Engineer: The target is a serine acetyltransferase from Planctomycetia, possibly just one domain of it, and the binder is a helical miniprotein of 79 residues.

Target sequence: MRIRSPEFFWRLSRNLHSRGMRHIAWAVKIGNYLLHRALLPCEASVGNNLTLEHYALGIVIHPNVTIGDDCRIYHHVTIAGETALNSPNGVVIGNRVTLGVNSVIMPRSNTKLTIGDDAIIGAGAVVTRDVPPGAVMIGVPARVQRYRSDLDEHVSPSPIAC

Starting binder: NMEMMMEMAEKMAEQFGGDDSKDLKEEIKEAIEAVKQQAKEDGESPEEAEEDVRIVVILLMIALQIMIEMKNLQKRLNQ

This is the structural model for those sequences.
């Protein structure tokens, strides 16, 4: 019996949730946790082509999260947030964002936290404030180390435009 | 076999759902079809898709058992 990816089960759970099938969606979420040791909420909004590295081991994501297209999330990433699904104080992650291993996205109380397109969150970084597009973030608390000039396939016109 | 597993899952849905059990049984069937469609979109063979279905049914049974136990515990606490 082969083991399907955590992306497969997460996508299934979100599909079932969107159809109003809350118990079945919850069951698939729990199954994903039992198989992969990842807490991946069916309430989240997730774009296309998400990659969860290393079978999502240890990833924990709060339900009030939006993730864009073409993102990559490494193992042991935590995305924290408010518990209320309708709260404006969630986490919004743009497109083509990389969340490095063991990084933490932790919005401040009663704030929304936005990570701009093409940002890279370095391993072990703790992000508590908005991240500009194309920024490479490192440290605790995370600060801009540099901006990506290495977007050689899809050079962004300006970090501010994203 | 899959037919036996589906029958068990539906019986557990009856135990958990009570008056709402018909809706939950239909949701289980719809979930199985969603697994098959998602497997097809991912380019899986029919054999791989059936394996995905078996895994999902097993996970559903585990979760239903948890839900049943929690419901029973709540009834004892309310007594």
């Amino acid at each position: 019996m082969r083991i399907r990816s955590p992306e497969f089960f997460w996508r299934l759970s979100r599909n079932l949730h969107s159809r109003g099938m809350r118990h079945i969606a919850w069951a698939v979420k729990i199954g994903n946790y039992l198989l992969h040791r990842a807490l991946l909420p069916c309430e989240a909004s997730v774009g296309n082509n998400l990659t969860l590295e290393h079978y999502a081991l240890g990833i924990v994501i709060h339900p009030n999260v939006t993730i864009g297209d073409d993102c990559r999330i490494y193992h042991h990433v935590t995305i924290a947030g408010e518990t209320a699904l309708n709260s404006p104080n969630g986490v919004v992650i743009g497109n083509r964002v990389t969340l490095g291993v063991n990084s933490v996205i932790m919005p401040r109380s009663n704030t929304k936290l936005t990570i701009g397109d093409d940002a890279i969150i370095g391993a072990g970084a703790v992000v508590t404030r908005d991240v500009p597009p194309g920024a490479v973030m490192i440290g605790v608390p995370a600060r801009v180390q540099r901006y990506r000039s290495d977007l050689d396939e899809h050079v962004s016109p300006s970090p501010i435009a994203c | 076999n899959m037919e036996m597993m589906m029958e068990m899952a539906e019986k557990m849905a009856e135990q958990f759902g009570g008056d709402d059990s018909k809706d939950l049984k239909e949701e289980i069937k719809e979930a199985i079809e969603a697994v098959k469609q998602q497997a097809k979109e991912d380019g899986e063979s029919p054999e791989e898709a059936e394996e995905d279905v078996r895994i999902v049914v097993i996970l559903l049974m585990i979760a239903l058992q948890i839900m049943i136990e929690m419901k029973n515990l709540q009834k004892r606490l309310n007594q």

Where do the two meet?

Analyst: At a largely helical site near the target's N-terminus, where hydrophobic residues such as Phe8, Phe9, Leu12, Ile24 and Trp26 lie alongside Arg2, Arg4, Arg11 and Arg19. The binder covers it mainly with its second and third helices. Every structure and outcome here is a computed prediction, with no laboratory measurement behind it.

Engineer: With the starting binder as the parent sequence, does Asp52Gln make it stickier to the target?

Analyst: No, it is predicted to be about equally sticky. Asp52, in the binder's third helix, forms salt bridges with target Arg2 and Arg4. Neutral glutamine instead hydrogen-bonds to the backbone of target Arg2 and Ile3, while binder Asp42 and Glu44 also lose salt bridges. The new bonds and some added packing may offset those losses. Asp52 stays.

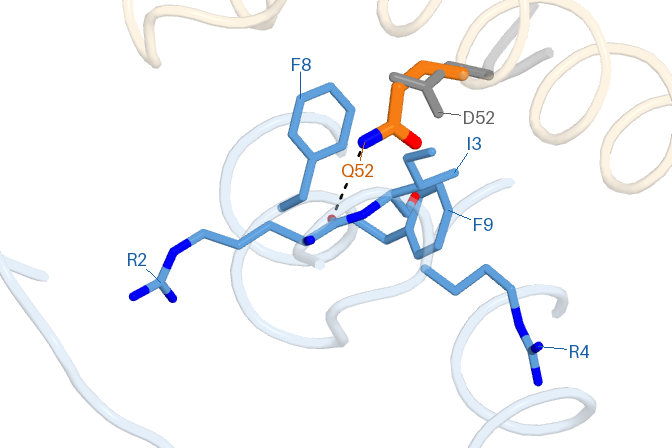
Asp52Gln near target Arg2, Ile3, Arg4 and Phe8, with the old side chain gray, the new one orange and target residues blue. These views use one predicted model apiece and draw its polar contacts as dashes; a bond that most other predictions lack is treated as absent in the text.

Engineer: I only have budget for variants that improve binding. Does Phe16Ser qualify?

Analyst: It doesn't; predicted binding goes down. Phe16, in the binder's first helix, rests its ring against target His23. Small, polar serine makes no lasting contact with the target, and a new contact between binder Leu60 and target Ala27 apparently fails to compensate.

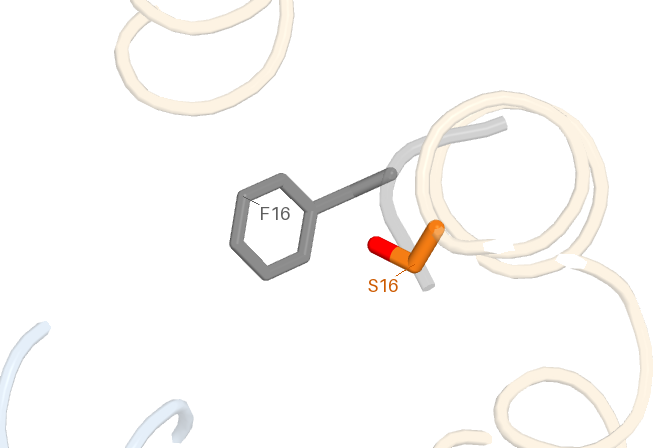
Phe16Ser, with the old binder laid onto the new pose and no target residue close enough to be drawn.

Engineer: Is Ile28Val expected to increase affinity?

Analyst: No change is expected. This second-helix position only grazes target Ile24 with either side chain, so trimming one carbon probably costs little. Small packing gains and a loss along the binder's third helix seem to cancel.

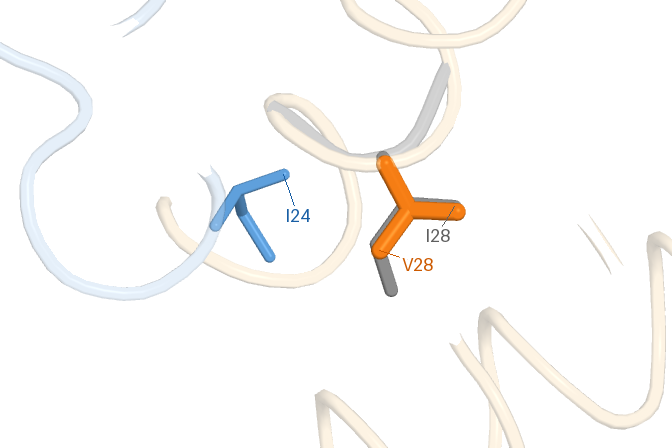
Ile28Val beside target Ile24.

Engineer: Suppose I introduce Ile58Gly. What happens to binding?

Analyst: Predicted binding decreases. Neither residue holds a contact with the target, so the interface contacts don't explain it. Replacing a bulky side chain with flexible glycine may weaken the third helix or the binder's own packing.

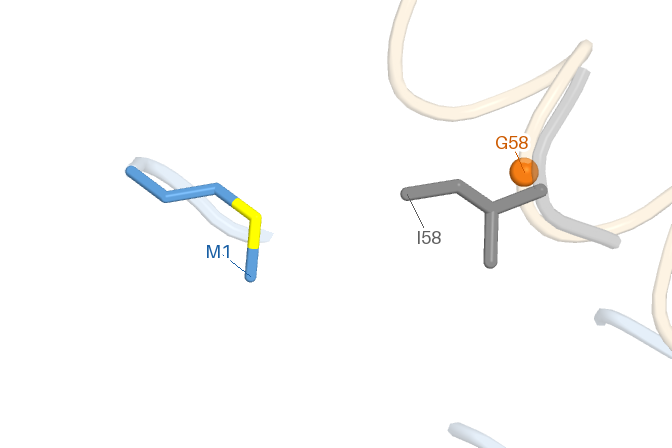
Ile58Gly, shown with target Met1.

Engineer: Can you tell me whether Phe16Asn damages the interface?

Analyst: Yes, binding is predicted to suffer. Like serine, asparagine gives up the contact with target His23, and here binder Met67 loses its hold on that histidine too. Both polar replacements fare worse, which suggests that a large hydrophobic or aromatic side chain suits this position.

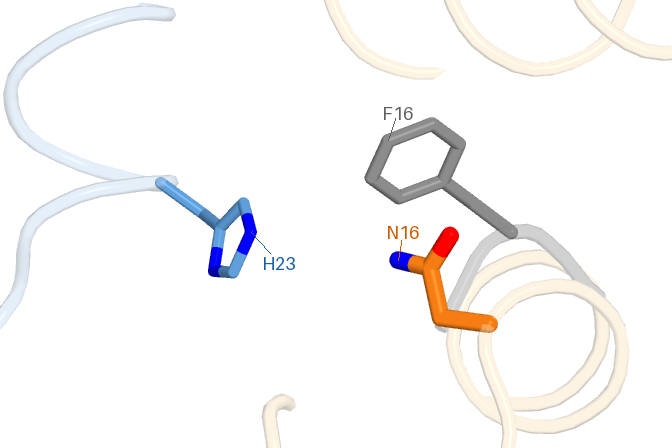
Phe16Asn with target His23, the old binder laid onto the new pose.

Engineer: Tell me whether Leu59Met affects binding.

Analyst: It seems to: modelled binding improves. Leu59, in the binder's third helix, lies against target Phe9, Gly31 and Leu35. Methionine keeps the first two and trades Leu35 for Val28. Binder Val35 and Ala39 also come to meet target Phe8, and binder Val56 meets target Phe9. The flexible, unbranched side chain may let both helices settle more snugly on this hydrophobic surface. The substitution joins the parent sequence.

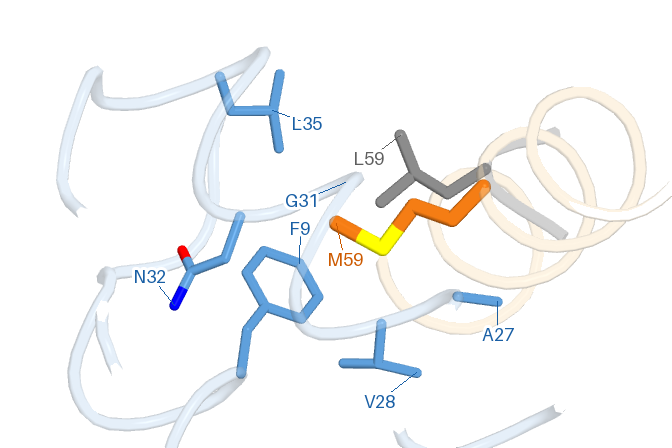
Leu59Met among target Phe9, Val28, Gly31 and Leu35.

Engineer: Does Met67Val make that new parent sequence stickier?

Analyst: No, it is predicted to be less sticky. Met67, further along the binder's third helix, spans target His23 and Trp26, whereas the shorter valine only brushes Trp26. The salt bridge from binder Glu30 to target Arg19 disappears as well, and second-helix packing shifts. Reach probably matters here, so Met67 stays.

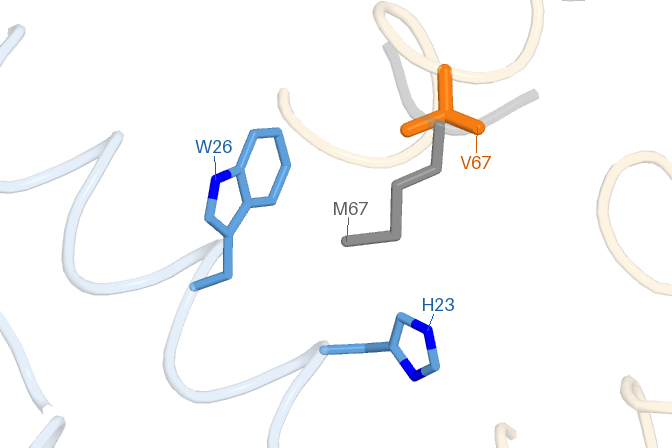
Met67Val beside target His23 and Trp26.

Engineer: Does Ala34Leu qualify for my budget?

Analyst: It doesn't; predicted binding is flat. Ala34, in the binder's second helix, sits at the fringe of target Leu12, Asn15, Leu16 and Arg19. Leucine leans on Arg19, but binder Ala31 loses contact with target Leu16, so the extra bulk appears to exchange one contact for another.

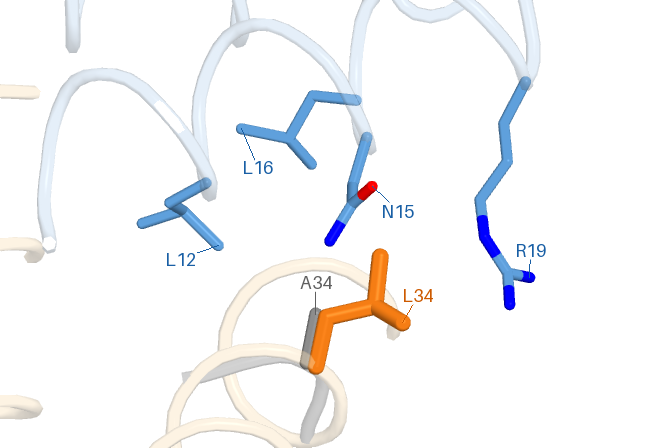
Ala34Leu facing target Leu12, Asn15, Leu16 and Arg19.

Engineer: Should Glu51Asp raise the affinity?

Analyst: No change is expected. Glu51, in the binder's third helix, forms a salt bridge with target Arg2 and a hydrogen bond to its backbone. The shorter aspartate loses both and touches target Met1 instead. Other binder acids also pair with Arg2, which may make this bridge dispensable.

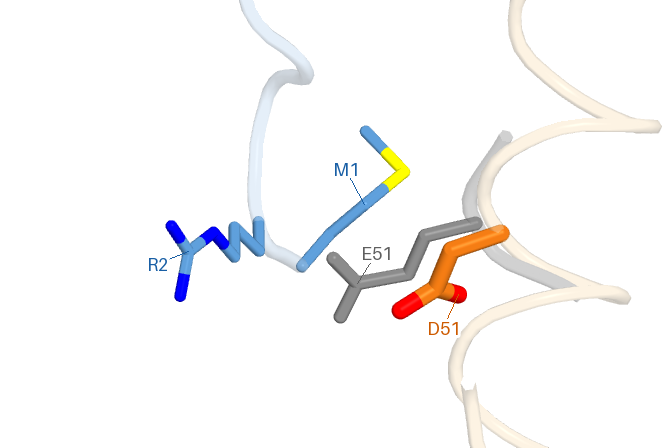
Glu51Asp near target Met1 and Arg2.

Engineer: What happens if I introduce Ala63Gly?

Analyst: Predicted binding increases. Ala63, in the binder's third helix, sits against target Trp26 and Ala27. Glycine only skims them, while binder Val56 gains a contact with target Leu12. Glycine usually costs helix stability, but removing the methyl group may let this helix seat better, though the contacts don't establish that. The parent sequence now carries Leu59Met+Ala63Gly.

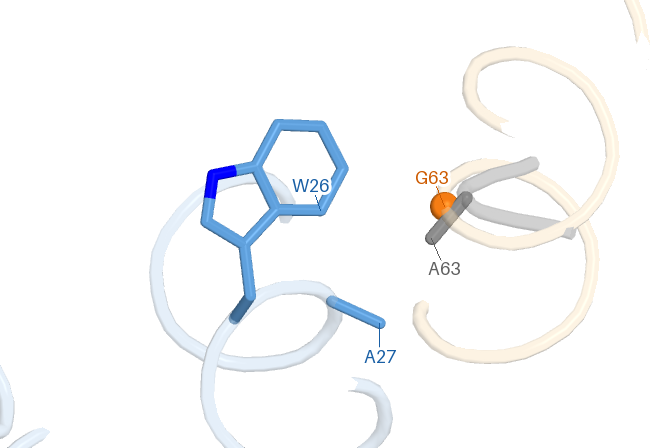
Ala63Gly opposite target Trp26 and Ala27.

Engineer: On this parent sequence, does Ala34Leu damage the interface?

Analyst: No, binding is predicted to hold. The same exchange recurs: leucine reaches target Arg19 while binder Ala31 parts from target Leu16. There seems to be room for bulk here but no reward for it, so alanine stays.

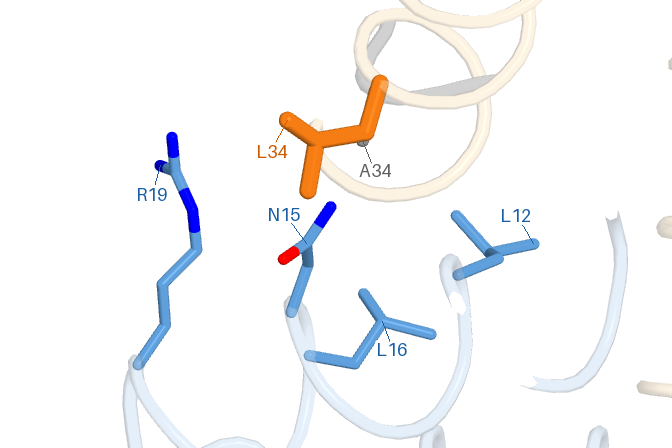
Ala34Leu with target Leu12, Asn15, Leu16 and Arg19.

Engineer: Tell me whether Glu44Asp affects binding.

Analyst: It doesn't appear to in the prediction. In the loop between the binder's second and third helices, either acid forms salt bridges with target Arg2 and Arg4. The charge is preserved, and the loop can probably accommodate the shorter reach.

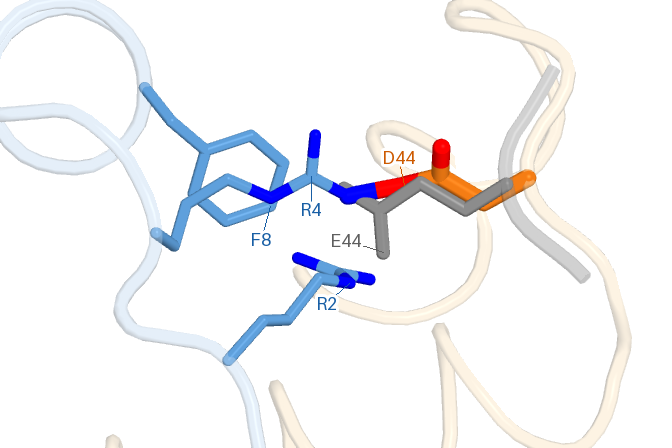
Glu44Asp near target Arg2, Arg4 and Phe8.

Engineer: Does Asp52Gln make the current parent sequence stickier?

Analyst: No, it is again modelled as about equally sticky. Glutamine keeps the contact with target Phe8 and loses the salt bridges to Arg2 and Arg4, this time without backbone hydrogen bonds in return. Those bonds therefore can't fully explain the tolerance. More likely, the charge at binder position 52 adds little on its own.

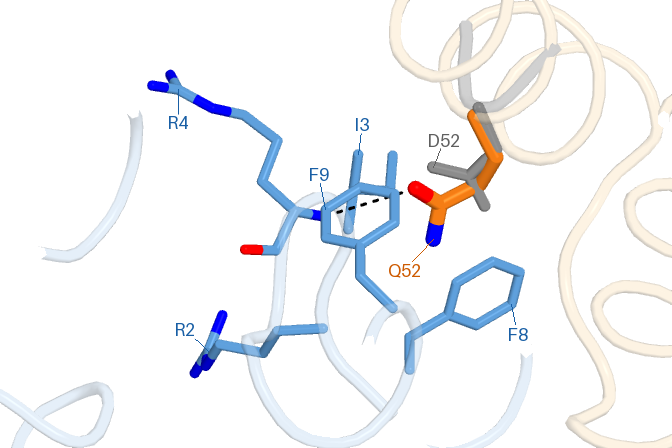
Asp52Gln with target Arg2, Ile3, Arg4 and Phe8.

Engineer: Does Gln38Met qualify as an improvement?

Analyst: It doesn't; computed binding is flat. Gln38, in the binder's second helix, nestles against target Phe8, Arg11 and Leu12 and hydrogen-bonds to the backbone of Phe8 and Leu12. Methionine keeps the packing without those bonds, and binder Glu30 loses its bridge to target Arg19. Filling the space may matter more here than polarity.

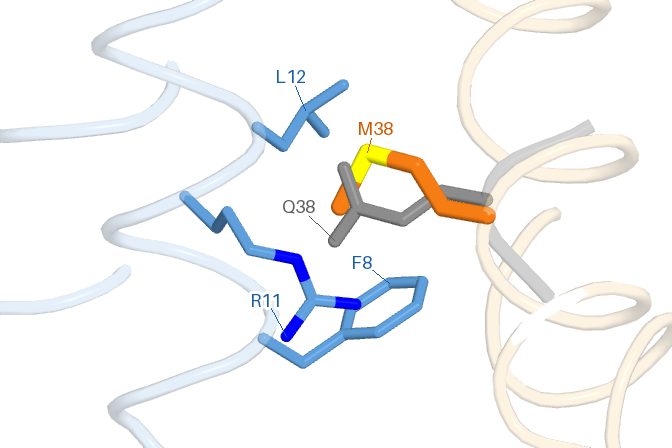
Gln38Met against target Phe8, Arg11 and Leu12.

Engineer: Is Ile55Thr expected to increase affinity?

Analyst: No, it is expected to stay about the same. Both side chains touch target Phe9 from the binder's third helix. Threonine is smaller and more polar, but it branches like isoleucine, which may be enough to preserve the contact.

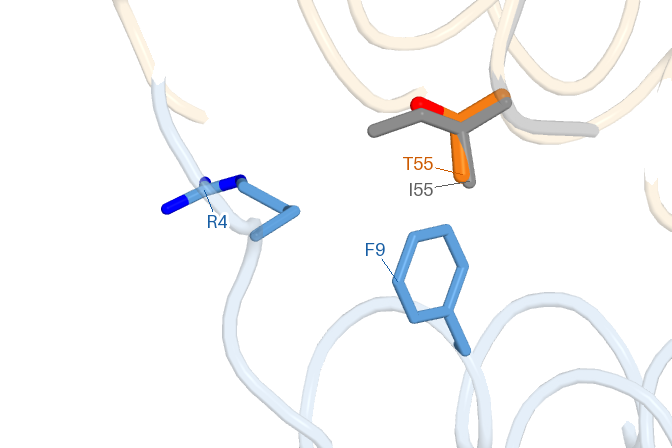
Ile55Thr near target Arg4 and Phe9.

Engineer: Which design comes out best overall?

Analyst: The one with Leu59Met+Ala63Gly and no other substitution. It is predicted to bind far better than the starting binder, and its interface is modelled with confidence.

Final binder: NMEMMMEMAEKMAEQFGGDDSKDLKEEIKEAIEAVKQQAKEDGESPEEAEEDVRIVVIMLMIGLQIMIEMKNLQKRLNQ

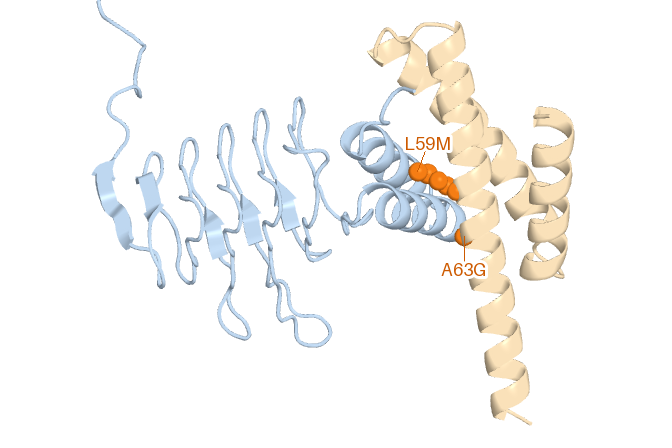
The whole final complex, with the target pale blue, the binder pale orange and the Leu59Met and Ala63Gly positions as orange spheres.

Engineer: So what does this target want from a binder?

Analyst: The predictions favor a close hydrophobic fit along the binder's third helix: methionine at 59 against target Phe9, Val28 and Gly31, glycine at 63 opposite Trp26 and Ala27, and a long side chain such as methionine at 67 across His23 and Trp26. They also favor keeping binder Phe16 against target His23.

The binder's second helix covers target Phe8 and Leu12 through Val35 and Gln38, while binder Glu30, Asp42, Glu44, Glu48 and Asp52 pair with the target's arginines. The individual substitutions at binder positions 28, 34, 38, 44, 51, 52 and 55 leave predicted binding about level, so those positions appear to allow some freedom.

The predictions argue against small polar residues at 16, short branched valine at 67 and glycine at 58, even though that last position has no steady contact with the target. Glycine's benefit at 63 appears to depend on its setting, directly facing the target's surface.